The surface this binder covers is a pocket lined with aromatic and aliphatic side chains, with loops and a few charged residues around its rim. It belongs to a eukaryotic peptidylprolyl isomerase, and the binder is a nanobody (VHH) that reaches into the pocket with its third hypervariable loop, CDR3. Every structure and outcome here comes from computation, not from experiment.

The target sequence: MGVTVQQITPGNGQTYPKKGQVVVVHYTGTLENGQKFDSSRDRGQPFKFRIGHQEVIKGWDEGVAKMSIGERAILTCSPDYGYGAIGYPGVIPPNAKLIFDVELIKLE

The starting nanobody: QLQLVESGGGLVQAGGSLRLSCTASGSVYDMGWFRQGPGKEREFVAYIIWSNGNTYYADSVKGRFTISRDNAKNTLYLQMNSLKSEDTAVYYCAAREGIVSTKRVWGKGTRVTVSS

A model of the two together, with the target as the first chain:
């Protein structure tokens, strides 16, 4: 299934990221077993990326594009929309499903 | 924007030691070192996961190089021991701002020359 987006908190329902825009988010990433592997909230600094330009894993390029400003959602990324069979040594095991609690703060 | 500033490069005799530093201007998920020797492609040297300190090394440097960090100074280090002429390269500090990033932010590099 690639990526699914399960809304927690609605956004404005009107302003969605367009390809090429800089997206500003907070996120917490966990494995299926609940183990946290990264969080911008722990670093105290929002994470920024240019959407639709493969600056992030595929699940994010597609999933965050479905969120409106202010929305908080759970993105569930299949392995091929994340780090696939290789994973991320020391952090993400091979063939891992990735779960992200993402809040879309603003576009710049 | 995240900026990375390397220092510590120089000329050193084979068998000698050198320590590289890299200071980051903001928060990072991981940081590491890559190098590019004359006429070669840029190659991975080592990286460290910032939150937990886990380290990973290329086979060619294991046992000779040690990567480390100082969280308070937001600074990455590479201690290079038992240097060989093959270690001659421009060494680049690199970082990712989050696990999901597929691109790295790069420093400008610092030159290491190992003479026989």
């Amino acid at each position: 299934m690639g990526v699914t987006v399960q809304q927690i908190t609605p956004g404005n329902g009107q302003t969605y990221p367009k390809k090429g825009q800089v997206v500003v988010v907070h996120y917490t990433g966990t494995l299926e077993n609940g183990q946290k592997f990264d969080s911008s909230r722990d670093r105290g600094q929002p994470f920024k990326f240019r959407i639709g330009h493969q600056e992030v894993i595929k699940g994010w390029d597609e999933g965050v594009a479905k969120m409106s400003i202010g929305e908080r959602a759970i993105l569930t990324c299949s392995p091929d929309y994340g780090y696939g069979a290789i994973g991320y040594p020391g952090v993400i095991p091979p063939n891992a499903k990735l779960i992200f609690d993402v809040e879309l703060i603003k576009l710049e | 924007q995240l900026q990375l500033v390397e220092s510590g490069g120089g000329l050193v005799q084979a068998g000698g030691s050198l320590r590289l530093s890299c200071t980051a201007s903001g928060s990072v998920y991981d940081m590491g070192w890559f190098r590019q020797g004359p006429g070669k492609e840029r190659e991975f040297v080592a990286y460290i996961i910032w939150s937990n300190g886990n380290t990973y090394y290329a086979d060619s440097v294991k046992g000779r190089f040690t990567i480390s960090r100082d969280n308070a100074k937001n600074t990455l280090y590479l201690q290079m021991n038992s240097l060989k002429s093959e270690d001659t390269a421009v060494y680049y500090c690199a970082a990712r701002e989050g696990i999901v990033s597929t691109k790295r932010v790069w420093g400008k590099g610092t030159r290491v020359t190992v003479s026989s």

Residues are numbered sequentially along each chain, with no antibody numbering scheme. At the start, binder V100 sits in the pocket, while binder Y29 and I99 lie against the rim around target D38, Y88 and V91. All edits are to the binder, and each trial is compared with the baseline, the best design so far.

Trial 1 makes V100Y and T102F. V100 nestles among target F47, V56, I57, W60 and F100, while T102 lies along target E55 to I57 and hydrogen-bonds to the backbone of target Q54 and E55. The predicted effect is strongly negative. The variant has no reliable modelled pose, so the reason is a guess: tyrosine may crowd the pocket, and phenylalanine lacks the threonine's hydroxyl.

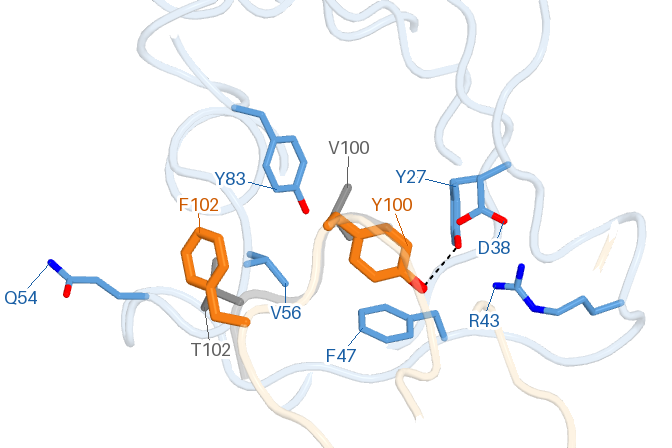
V100Y and T102F near target Y27, F47, Q54, V56 and Y83, with old side chains in gray, new ones in orange and target residues in blue. Each close-up shows one of several predicted models, with close polar atoms joined by dashes; a bond that most other predictions lack is treated as absent in the text.

Trial 2 is D30P, replacing an aspartate that hydrogen-bonds to target Y88. Its predicted effect is negative, and the binder cannot be placed with confidence. Proline cannot make that bond, but it also restricts the backbone, so the trouble may lie in the shape of the loop.

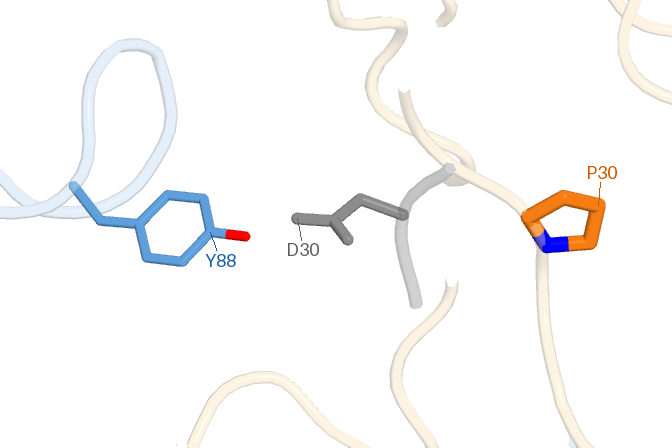
D30P beside target Y88, with the variant laid onto the earlier design's pose.

In trial 3, I99K changes a residue that rests against target F37, D38, Y88, V91 and I92, with backbone hydrogen bonds to target D38 and Y83. The effect is predicted to be negative. Lysine keeps those contacts, and binder K103 even gains a salt bridge to target E55, but packing against target R43, E55 and I57 thins elsewhere. A charge is probably costly in this largely nonpolar patch.

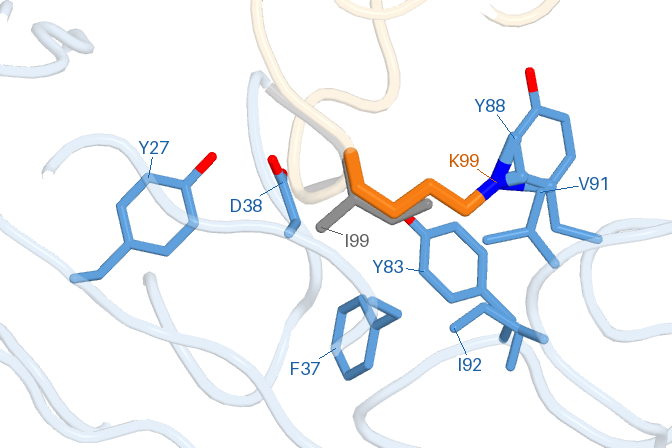
I99K among target F37, D38, Y83, Y88, V91 and I92.

Trial 4, Y29F, removes a hydroxyl that bonds to the backbone of target F37, from a ring that touches target D38, Y88 and V91. The predicted effect is positive, and F29 joins the baseline. The ring keeps its packing, binder S101 gains a backbone hydrogen bond to target Y83, and binder R96 loses its bond to target Y88. Perhaps the hydroxyl's bond never repaid the cost of taking it out of water.

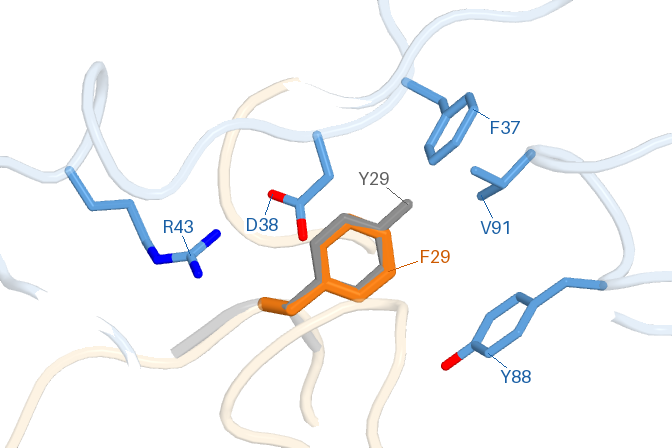
Y29F beside target F37, D38, Y88 and V91.

Trial 5 pairs G98S with S101L. G98 only grazes target Y27, D38, R43 and F47, and S101 has that backbone bond to target Y83. Together they have a positive predicted effect, and both are carried forward. S98 hydrogen-bonds to target Y27, and both new side chains lean on target F47, although the bond from position 101 goes and binder T102 loses touch with target I57. Better coverage of the pocket wall is a likely reason, and either edit could supply it.

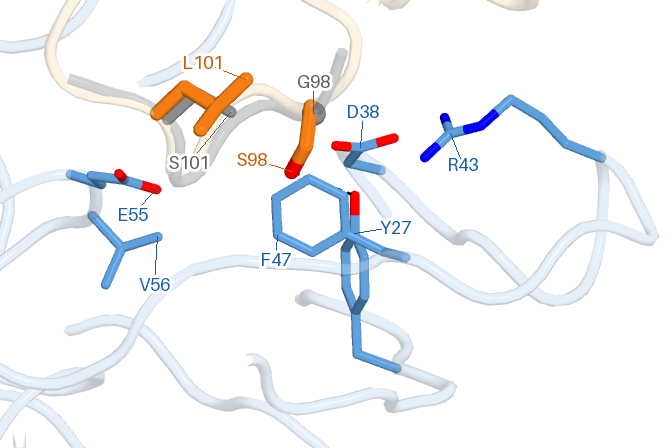
G98S and S101L with target Y27, D38, R43, F47, E55 and V56.

Trial 6 tries F29K and S98L. F29 lies against target D38, Y88 and V91, and S98 engages target Y27 and F47. Here the predicted effect is strongly negative, and no dependable pose emerges. Lysine gives up an aromatic surface, while leucine replaces a small hydrogen-bonding group with bulk, so either could be responsible.

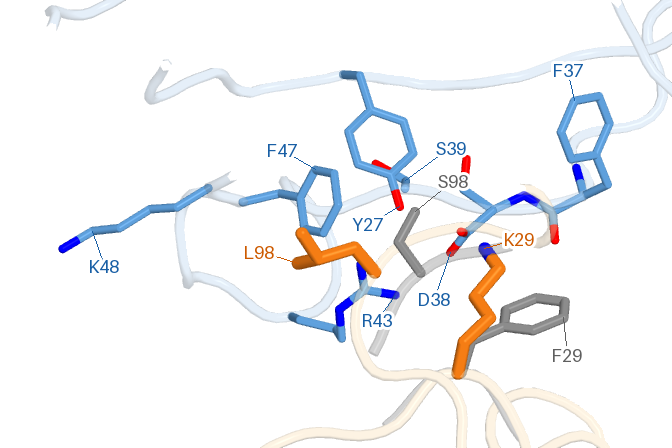
F29K and S98L near target Y27, F37, D38 and F47, with the variant laid onto the earlier design's pose.

Trial 7 brings in arginines with I49R and S98R. I49 touches target V91, and S98 has its bond to target Y27 beside target F47. The result is a large negative predicted effect. R49 meets target Y88 instead, and R98 still touches target F47 but loses the bond. Binder F29 and I99 also lose interactions with target D38, suggesting that the long side chains push the binder out of its seat.

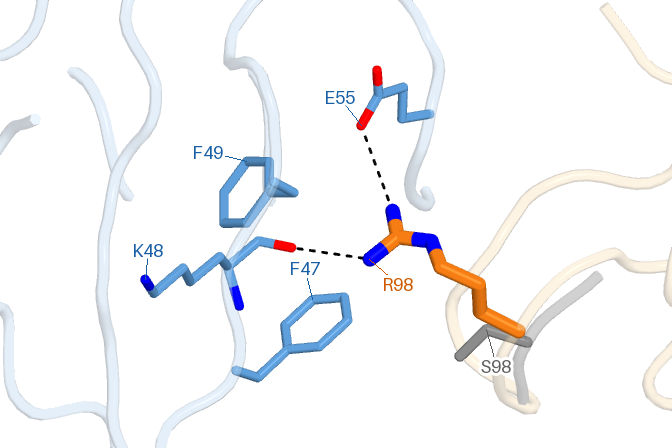
S98R near target F47, K48, F49 and E55, with the old binder laid onto the new pose.

Trial 8 combines V28I and R96K. V28 just brushes target R43, while R96 rests on target Y88 and, in the current baseline, hydrogen-bonds to it again. The predicted effect comes out positive, so both edits enter the baseline. I28 is still only marginally in contact, and K96 hardly reaches target Y88. The contacts do not explain this gain.

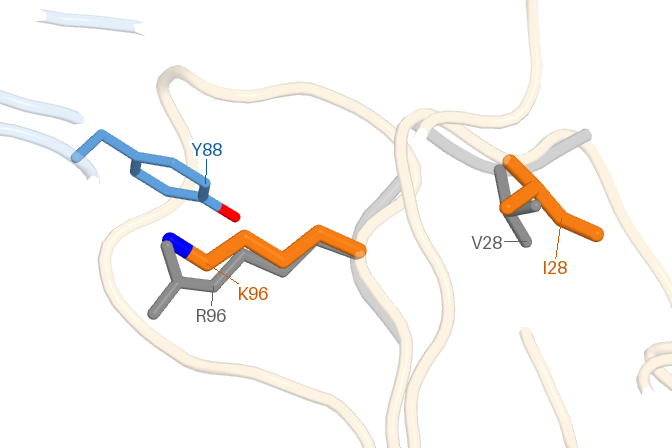
R96K and V28I, shown with target Y88.

Trial 9 makes I49L, at the contact with target V91, and N52S, at a residue with no lasting target contact. The predicted effect is about neutral, and the baseline stays. Leucine touches the same valine and S52 remains free of the target, so the two aliphatic isomers seem interchangeable at position 49.

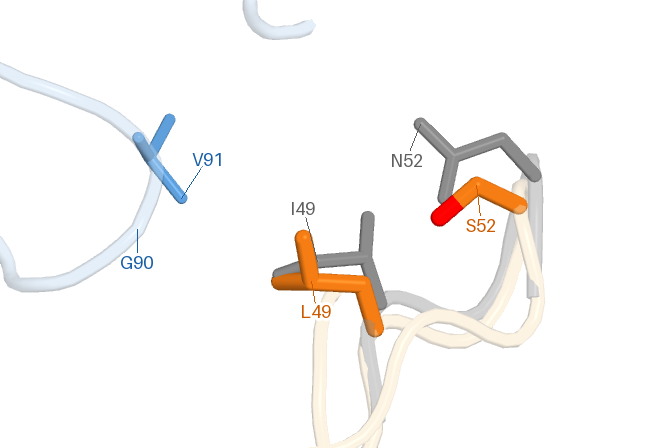
I49L and N52S near target G90 and V91.

In trial 10 the edits are I99V and R104P. I99 now lies against target F37, D38, Y83, Y88, V91 and I92, and R104 hydrogen-bonds to target Y88. The prediction is essentially unchanged, and neither edit is kept. Valine retains the backbone bonds and the packing on target F37, D38 and Y88, while proline makes no steady contact. A smaller nonpolar residue appears tolerable at position 99, at least in this pairing.

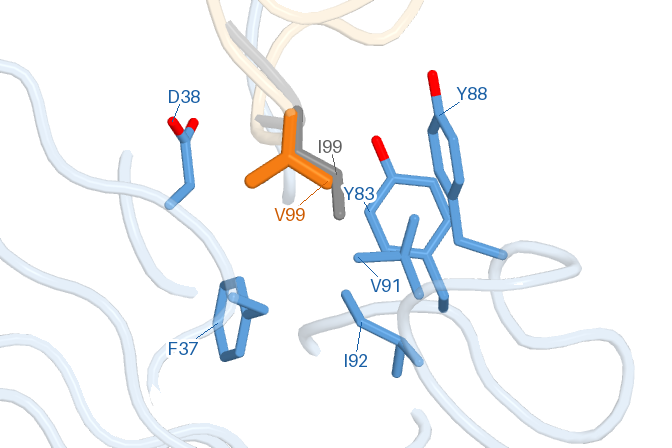
I99V among target F37, D38, Y83, Y88, V91 and I92.

Trial 11 changes neighbours with S98W and I99T. The serine bonds to target Y27, and the isoleucine covers the patch between target F37 and Y88. The predicted effect is negative by a wide margin, and the binder's placement becomes uncertain. Tryptophan may not fit where serine does, and threonine brings a hydroxyl to a greasy site, but their shares cannot be separated.

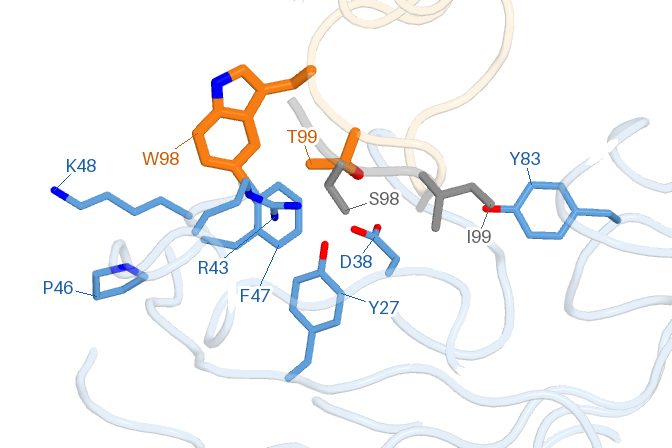
S98W and I99T with target Y27, D38, R43, F47 and Y83.

Trial 12 makes D30L, I49L and K103E. D30 bonds to target Y88, I49 touches target V91, and K103 has no stable partner on the target. The net predicted effect is neutral, leaving the baseline as it is. L30 packs against target Y88, which binder F29 no longer touches, and L49 keeps the valine contact. Nonpolar packing at position 30 may be able to stand in for the hydrogen bond.

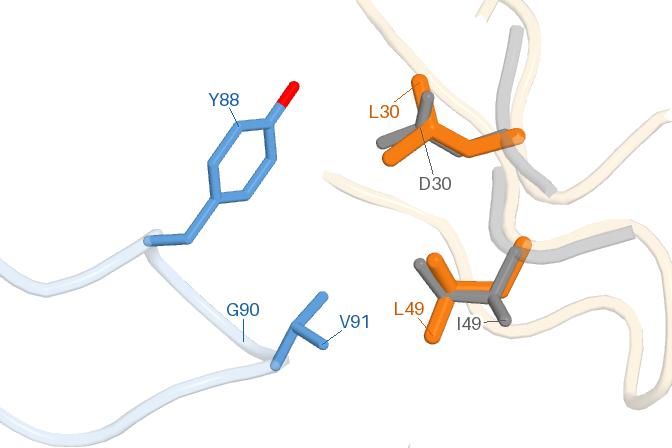
D30L and I49L beside target Y88, G90 and V91.

Trial 13 combines F29K, D30N and R104V. F29 rests on target D38 and Y88, and both D30 and R104 hydrogen-bond to that tyrosine. A strongly negative effect is predicted. K29 bonds to the backbone of target F37 but loses the ring's packing, N30 keeps a bond to target Y88, and V104 has no steady contact. Suspicion falls on F29K, shared with trial 6, though neither trial isolates it.

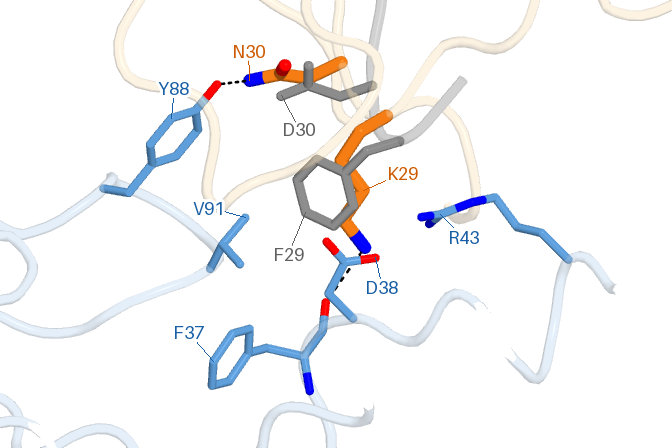
F29K and D30N near target F37, D38, Y88 and V91.

Trial 14 tests N52S alone, at a position that makes no consistent contact with the target. The predicted effect is neutral, and the edit is not kept. Serine finds no partner either, in agreement with trial 9.

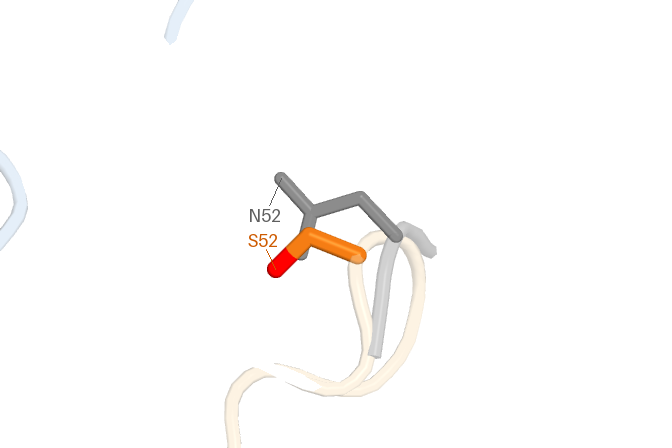
N52S, with no target residue close enough to be drawn.

Trial 15 is V100M. The valine sits among target F47, V56, I57, W60 and F100, with backbone bonds to target I57 and Y83. This edit has a negative predicted effect. Methionine reaches target Y27 but gives up target V56 and the bond to target Y83, and binder E97 loses its hold on target R43 and F47. The longer chain probably fits only by displacing the loop around it.

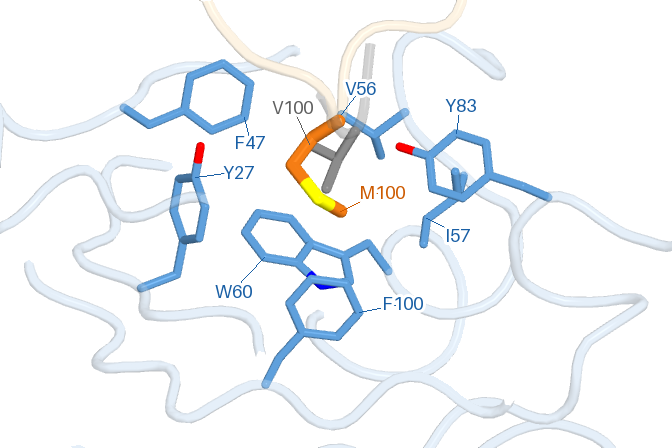
V100M among target Y27, F47, V56, I57, W60, Y83 and F100.

Trial 16 makes I28F and S98G. I28 skims target R43, while S98 bonds to target Y27 and touches target F47. The predicted effect is negative. F28 adds no real contact, and glycine leaves the serine's partners nearly untouched. With trial 5, this suggests that the serine matters, although the phenylalanine could carry its own cost.

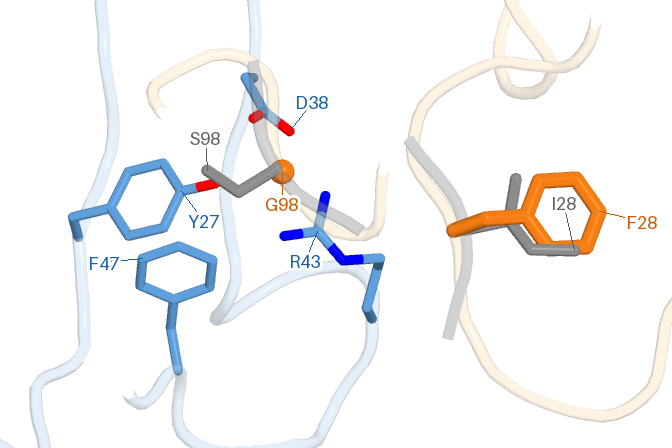
S98G and I28F with target Y27, D38, R43 and F47.

Trial 17 pairs I28E, at the glancing contact with target R43, and V100W, at the residue seated against target W60 and F100. The predicted effect is large and negative, with no trustworthy pose to inspect. An overfilled pocket would fit the results for tyrosine and methionine, but the new charge at position 28 may also contribute.

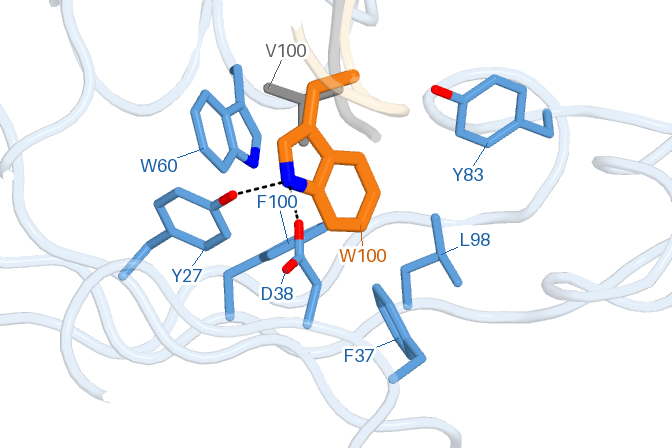
V100W with target Y27, F37, D38, W60, Y83, L98 and F100.

Trial 18 makes Y56N, E97D and V100I. Binder Y56 touches target G90 and bonds to its backbone, E97 contacts target R43 and F47, and V100 fills the pocket. Their combined predicted effect is negative. N56 only grazes target P89, and D97 keeps its backbone bond to target R43 but leaves target F47. I100 adds target Y27 to its contacts yet, like methionine, loses the bond to target Y83. Any of these losses could matter.

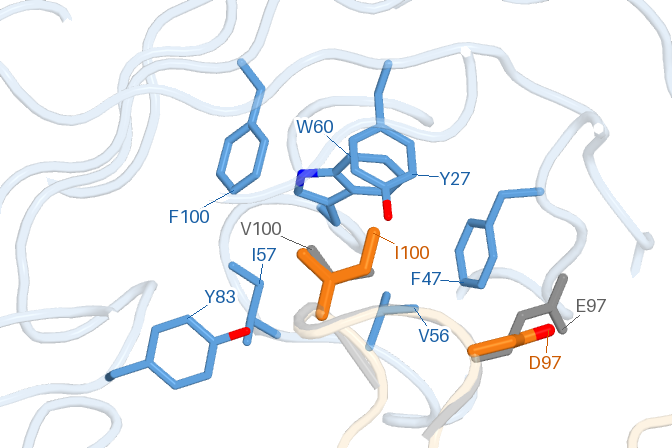
V100I and E97D with target Y27, F47, V56, I57, W60, Y83 and F100.

Trial 19 combines D30L, K103S and R104Y. D30 and R104 both hydrogen-bond to target Y88, and K103 has no regular contact. The predicted effect is positive, and all three edits are kept. L30 packs against target Y88, Y104 hydrogen-bonds to it, and S103 stays off the target. Elsewhere, binder Y56 gains packing on target P89, while binder F29 and I99 lose target Y88 and I92, respectively. A less charged setting may suit the target's tyrosine, but D30L was also part of neutral trial 12, and no single edit can take the credit.

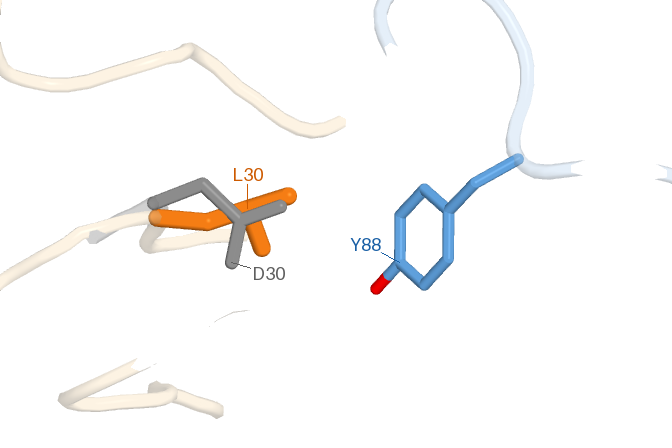
D30L beside target Y88.

The design from trial 19 is the best overall, carrying V28I, Y29F, D30L, R96K, G98S, S101L, K103S and R104Y. Against the start, their predicted effect is strongly positive, and the interface is modelled with confidence.

Its sequence: QLQLVESGGGLVQAGGSLRLSCTASGSIFLMGWFRQGPGKEREFVAYIIWSNGNTYYADSVKGRFTISRDNAKNTLYLQMNSLKSEDTAVYYCAAKESIVLTSYVWGKGTRVTVSS

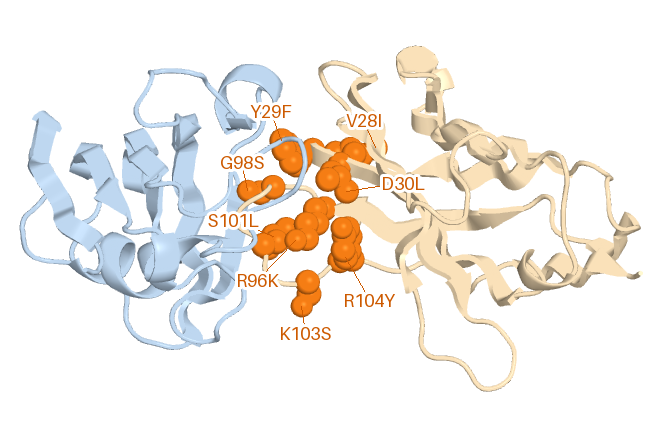
The whole final complex, with the target in pale blue, the binder in pale orange and the side chains that differ from the start as orange spheres.

What the predictions favor against this target is, above all, a CDR3 that fits the pocket without crowding it. Binder position 100 does best as valine, facing target W60 and F100 with its backbone bonded to target I57. Position 99 suits a branched nonpolar residue, isoleucine or perhaps valine. Serine at 98, bonded to target Y27, is favored together with leucine at 101, and both join binder E97 in covering target F47. Binder T102 holds the backbone of target Q54 and E55, though it is never tested alone.

On the rim, the predictions favor phenylalanine at binder position 29 and an aliphatic residue at 49, both against target V91. Around target Y88, the preferred combination includes leucine at 30 for packing and tyrosine at 104 for a hydrogen bond. The edits to avoid on direct predicted evidence are proline at 30, lysine at 99 and methionine at 100. Combined edits also argue, less firmly, against lysine at 29, glycine or bulky residues at 98, and the other side chains larger than valine tried at 100.